# Nanobody variants against YgaV

The target was the bacterial putative HTH-type transcriptional regulator YgaV.

Target sequence: MEIKQAVVALSALAQQSRLEVFRLLVKLGPEGLSAGQIAETLGIPPATLSFHLKELTHAGLIESQKVGRSVIYAVHVQGMNCLMGFLMEDCCQGRPDLCATSRCDTSATQQPKPKQKQKRKTKRTRASRAGARR

Starting nanobody, numbered sequentially along the chain: AVQLQASGGGFVQPGGSLRLSCAASGFTSGPSYMNWFRQAPGKEREFVSEIRTVNNRTRYADSVKGRFTISRDNSKNTVYLQMNSLRAEDTATYYCAKILINIKLPGDKTYWGQGTQVTVSS

A model of the two together, with the target as the first chain:
Amino acid sequence: MEIKQAVVALSALAQQSRLEVFRLLVKLGPEGLSAGQIAETLGIPPATLSFHLKELTHAGLIESQKVGRSVIYAVHVQGMNCLMGFLMEDCCQGRPDLCATSRCDTSATQQPKPKQKQKRKTKRTRASRAGARR
Amino acid sequence: AVQLQASGGGFVQPGGSLRLSCAASGFTSGPSYMNWFRQAPGKEREFVSEIRTVNNRTRYADSVKGRFTISRDNSKNTVYLQMNSLRAEDTATYYCAKILINIKLPGDKTYWGQGTQVTVSS
């Protein structure tokens, strides 16, 4: 990926509704959703959503597939990985711990998940290990 | 106040069936998962099954695939776990959970129900 392609991808994400669509598709995984399901979930008018899906598709961030009579949209994993790789190239600089799950956190950390002590692992300790901040 | 009420546990012989229910109340609408987890005495809590409210897609732990079926009743905000061909190793306290997916803010939020006991023994 080169800088012009990265600018296209970032520009496609630089709008609240498009970012919400993208985050929804990321969080719900590779099976994807139809345009109708996305519109209903996010409360976006269908015509507006159609435009946003075209912008995200053109930017290489999402892809579509026909499944029966439906068009299903999902994150284009290769496109996302290429953008993140471009942005984070040399971020670690010989310090692999700097590339671990560090993130901007606006809420108080609730240490021992999940509940009041028994506890830890429920969905969280297991489910939040990959990519989650530590 | 949000609540998750799990029920339907009991005592059953190997090869038998049970149907668990999890009733959710007090939650706002939005994308979410409804999950079943289980915890046997002296063991870690483990994932059993998941259903997504957006598209009703399901996921299962390998140990229960083909034997357990998760389903949802939208009109009552209730999730079910149909457990067939039960084995002694399925003996555990079963917990339902609801994970609210946060699109605008970081992190998702998990709410836990109280458990219901399932005992499989001859």

All structures and binding outcomes here were predicted, not measured.

## D108Q+T110R

The CDR3 replacements D108Q+T110R ranked far worse than the starting design. Binder Asp108 had formed a salt bridge with target Lys27, and binder Thr110 had rested against target Lys123. The variant could not be placed reliably. Removing a negative charge and adding a positive one near these lysines may have been unfavorable, but the two effects were not separated.

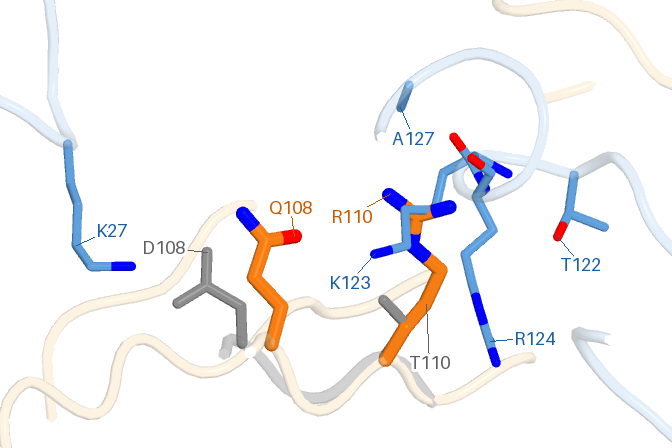
D108Q+T110R laid onto the earlier pose near target Lys27 and Lys123, with old side chains gray, new ones orange and target residues blue. In every panel, a dashed line is a polar contact in that particular model; a bond that most other predictions lack is treated as absent in the text.

## R52D+N102G

Combining R52D in CDR2 with N102G in CDR3 was predicted to destabilize the starting complex greatly. Binder Arg52 had touched target Leu28, hydrogen-bonded to its backbone and paired with target Glu31, while the backbone of binder Asn102 had bonded to target Arg23. No dependable pose emerged. Aspartate might have repelled Glu31, and glycine might have loosened CDR3.

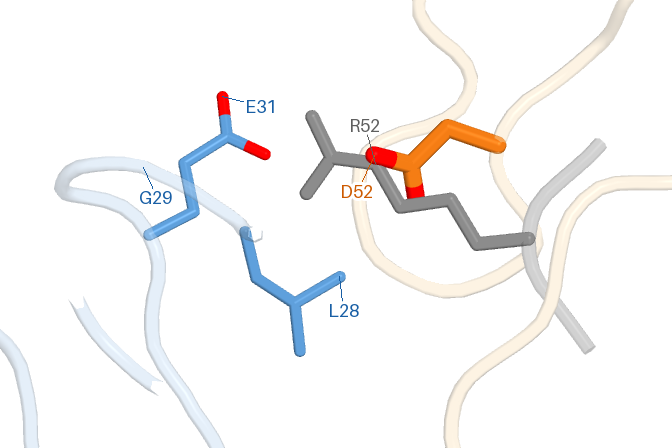
R52D beside target Leu28, Gly29 and Glu31.

## I103M+L105T

With I103M+L105T in CDR3, the nanobody was less likely to bind than the start, by the model. Binder Ile103 had nestled against target Glu20, Arg23 and Leu24, and both replaced residues had made backbone hydrogen bonds to Arg23. The new pose was uncertain. A flexible methionine or a smaller, polar threonine may have supported that loop shape less well.

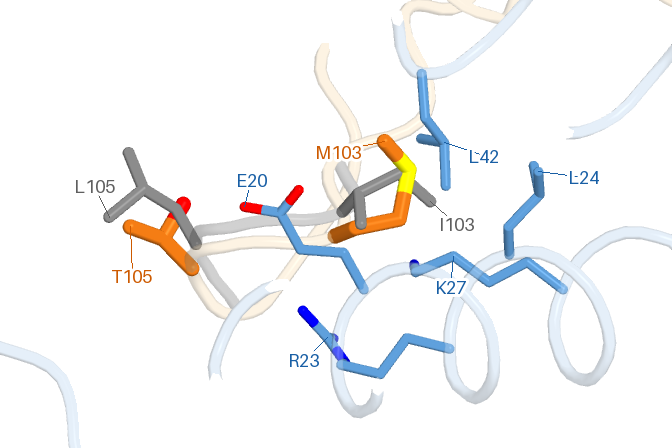
I103M+L105T near target Glu20, Arg23, Leu24, Lys27 and Leu42.

## V54Y+I101L+K104H

The variant V54Y+I101L+K104H, spanning CDR2 and CDR3, ranked worse, leaving the start as the current lead. Binder Val54 had lain against target Leu28 and Leu33, while binder Ile101 and Lys104 had met target Lys27 and Glu20, respectively. Tyrosine may have been too bulky beside the leucines, but without a trustworthy pose or separate replacements, the cause remained open.

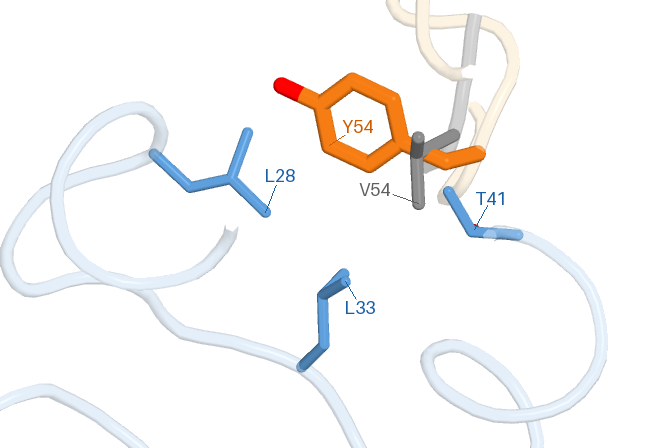
V54Y with target Leu28, Leu33 and Thr41.

## R57V+I101V+K104R

R57V in CDR2, together with I101V+K104R in CDR3, was predicted to stabilize the complex, and this variant became the current lead. In a shifted pose, binder Val57 and Val101 kept their predecessors' contacts with target Glu31 and Lys27, respectively. Binder Arg104 lay against target Glu20 and added a salt bridge that lysine had not made. That pairing may have helped, but the gain could not be assigned to any one replacement.

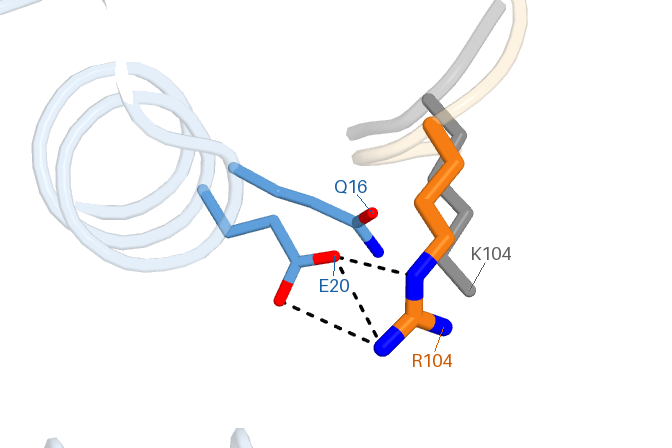
K104R next to target Gln16 and Glu20.

## R52V+V101I

R52V+V101I, which shortened a CDR2 side chain and restored isoleucine in CDR3, ranked better and was carried forward. Binder Arg52 had bonded to the backbone of target Leu28 and formed a salt bridge with target Glu31, whereas valine only grazed Leu28. Binder residue 101 stayed against target Lys27.

As the nanobody moved, its Val54 gained packing and a backbone hydrogen bond with target Gln37. Removing the long arginine may have let CDR2 settle more favorably, although the isoleucine could also have contributed.

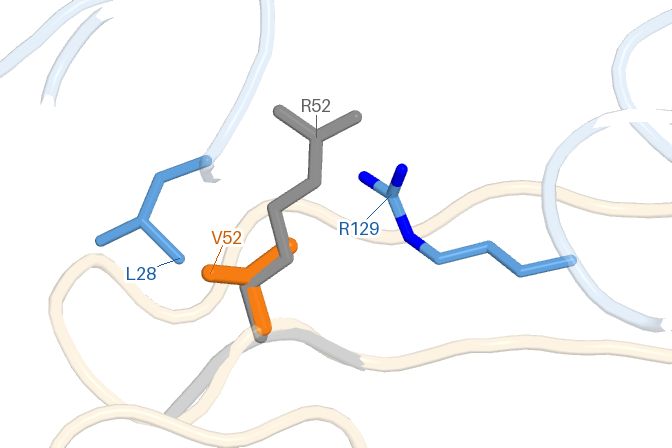
R52V near target Leu28 and Arg129, with the old binder laid onto the new pose.

## P31S

In CDR1, P31S ranked worse than the current lead. Binder Pro31 had fitted against target Leu24, Leu28 and Thr41. Serine only brushed Leu24 and Thr41, and in the altered pose binder Val54 lost its contact with Leu28. This largely nonpolar patch probably suited the proline ring better than a small hydroxyl side chain.

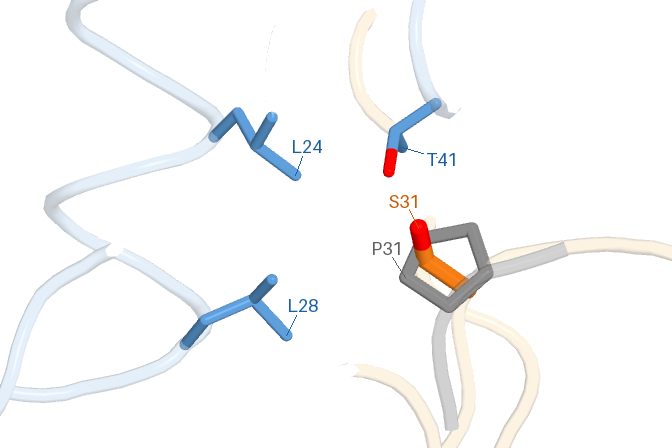
P31S facing target Leu24, Leu28 and Thr41.

## N55G

The CDR2 replacement N55G was predicted to destabilize the complex and was not kept. Binder Asn55 had hydrogen-bonded to the backbone of target Gly32 and leaned on neighboring Leu33. Glycine made only marginal contact with target Gln37, while binder Val54 lost both its packing and its hydrogen bond there. The asparagine amide seemed to hold CDR2 against this target loop, positioning its neighbor too.

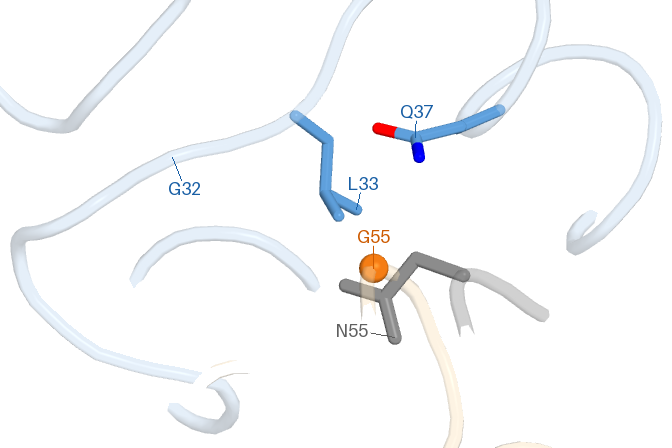
N55G alongside target Gly32, Leu33 and Gln37.

## V54I+N55F

Enlarging adjacent CDR2 residues with V54I+N55F made binding far less likely, by the model, and the current lead stood. Binder Val54 had engaged target Leu28, Leu33 and Gln37, but isoleucine merely skimmed target Thr41. Binder Phe55 lay on Leu33 and Gln37 without asparagine's bond to target Gly32.

The shift also pulled binder Pro31 off target Leu24 and Leu28, though binder Asn102 gained a backbone bond to target Lys27. The combined bulk probably prevented a close fit.

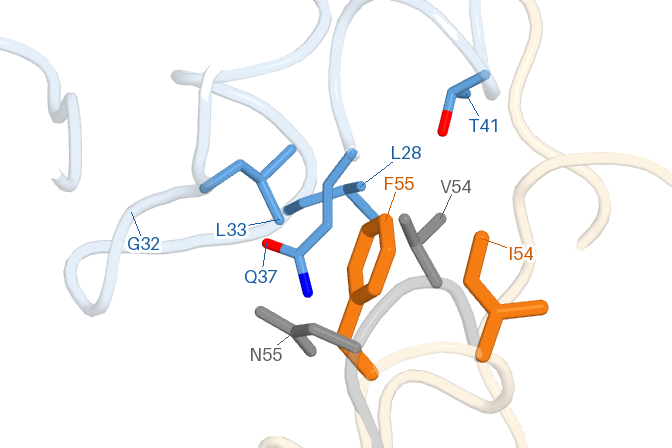
V54I+N55F among target Leu28, Gly32, Leu33, Gln37 and Thr41.

## D108W

D108W in CDR3 ranked far worse than the current lead. Tryptophan rested on target Lys27 but could not reproduce aspartate's salt bridge. Binder Tyr33 lost contact with target Leu28, and binder Val54 lost its packing against target Gln37. New contacts from binder Ile101 to Leu28 and from the binder's Asn102 backbone to Lys27 did not compensate. Together with D108Q+T110R, this suggested that the negative charge at position 108 mattered.

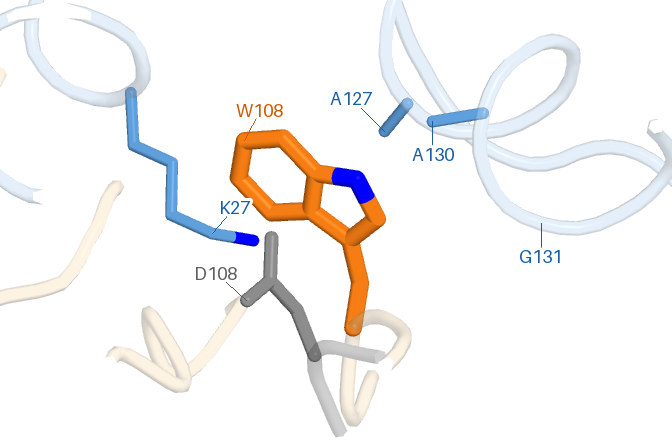
D108W near target Lys27, Ala127 and Ala130, with the old binder laid onto the new pose.

## Y33S+N102K

Y33S in CDR1 plus N102K in CDR3 left the ranking about the same, and neither was adopted. Binder Tyr33 had contacted target Leu28 and Arg129, with hydrogen bonds to Arg129 and the target's Lys27 backbone. Serine made no lasting contact. Binder residue 102 remained at the fringe of target Arg23 and Lys27.

Meanwhile, Leu28 lost binder Pro31 as a partner and gained binder Ile101. Either tyrosine's bonds were worth little, or other changes offset their loss.

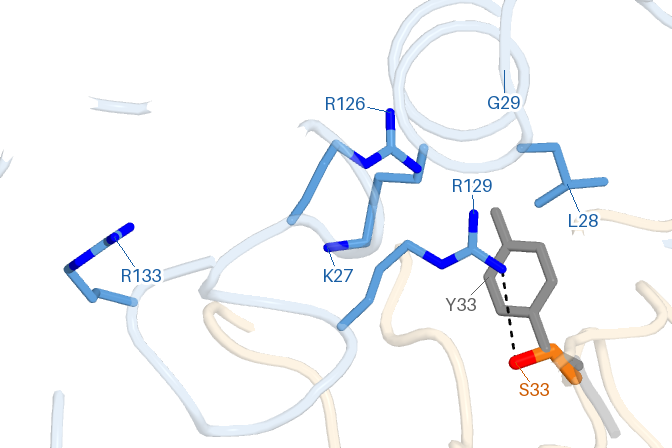
Y33S near target Lys27, Leu28 and Arg129.

## V57R

Returning arginine to CDR2 with V57R was predicted to destabilize the complex, so valine stayed. Arginine kept valine's contact with target Glu31, adding a salt bridge to it and a hydrogen bond to the backbone of target Leu28. Binder Asn102 also gained a backbone bond to target Lys27.

However, binder Pro31 came away from Leu28, and binder Val54 lost its hold on target Gln37. The new polar contacts apparently came at the expense of a better fit elsewhere.

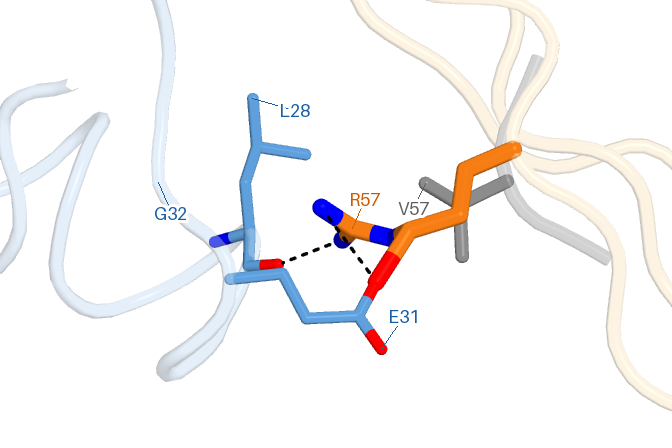
V57R beside target Leu28, Glu31 and Gly32.

## Y33F

Y33F, which removed a hydroxyl from CDR1, ranked better and gave the new current lead. Phenylalanine kept the ring against target Leu28 as the pose adjusted, but gave up the bond to the target's Lys27 backbone and all contact with target Arg129. These losses did not explain the gain. One possibility was that a wholly nonpolar ring suited Leu28 while avoiding the cost of taking a hydroxyl out of water.

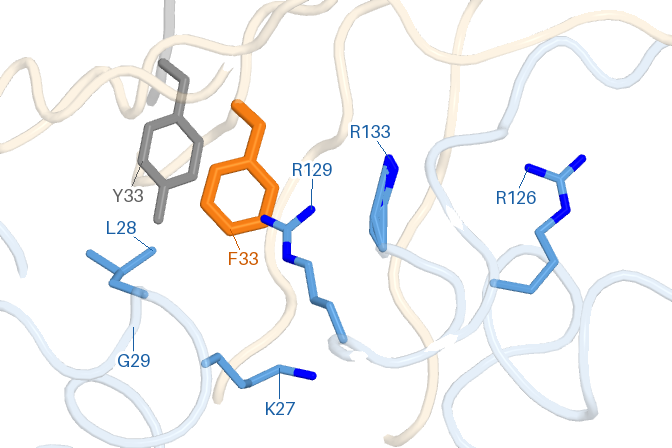
Y33F with target Lys27, Leu28 and Arg129.

## R59Y+R104Y

By the model, R59Y in CDR2 with R104Y in CDR3 was less likely to bind than the current lead. Binder Arg59 had sat near the like charge of target Arg133, whereas tyrosine contacted target Arg126. Binder Tyr104 stayed against target Glu20 without a salt bridge, and binder Val52 slipped off target Leu28. Any relief of charge repulsion was apparently outweighed.

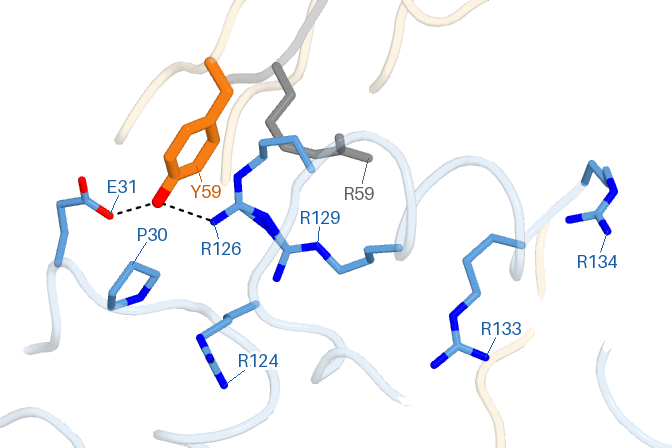
R59Y near target Glu31, Arg126 and Arg133.

## R104Y

On its own, R104Y ranked about level with the current lead, which was retained. The pose moved, and tyrosine preserved the packing against target Glu20 while losing arginine's salt bridge. That bridge therefore seemed dispensable. The comparison also pointed to R59Y, alone or in combination, as the source of the preceding variant's decline.

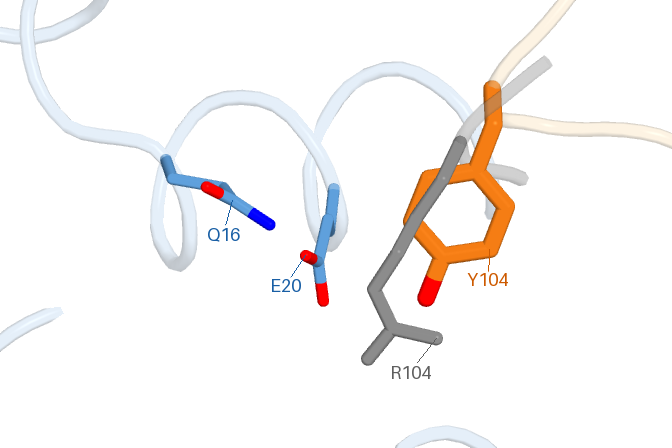
R104Y next to target Gln16 and Glu20.

## Y33F+R52V+R57V+K104R

The best design overall carried Y33F+R52V+R57V+K104R, with position 101 back at isoleucine. It ranked far better than the start, and its interface was predicted with confidence.

Final sequence: AVQLQASGGGFVQPGGSLRLSCAASGFTSGPSFMNWFRQAPGKEREFVSEIVTVNNVTRYADSVKGRFTISRDNSKNTVYLQMNSLRAEDTATYYCAKILINIRLPGDKTYWGQGTQVTVSS

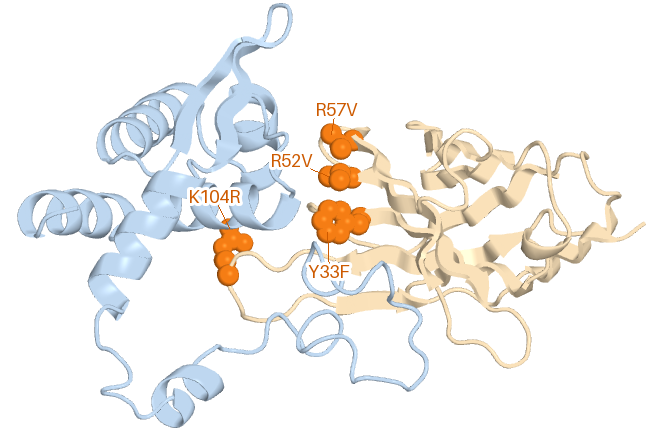
The whole final complex, with the target pale blue, the binder pale orange and side chains that differ from the start as orange spheres.

## What the predictions favored

The predictions favored nonpolar cover for target Leu24, Leu28 and Leu33, supplied by binder Pro31, Phe33, Val52, Val54, Ile101 and Ile103. Around this patch, they favored an acid at binder position 108 for target Lys27 and an asparagine at 55 for the backbone of target Gly32. Backbone hydrogen bonds tied binder Ile103 and Leu105 to target Arg23, and binder Val54 to target Gln37. Binder position 104 accepted either arginine or tyrosine against target Glu20, while 57 did better with valine than arginine.

By the model, the binder changes to avoid were removing the acid at 108, putting serine at 31 or glycine at 55, and enlarging 54 and 55 together. Aspartate at 52 and tyrosine at 59 were also suspect, though tried only in combinations. Across CDR2, compact side chains that preserved the surrounding fit were favored over salt bridges to target Glu31.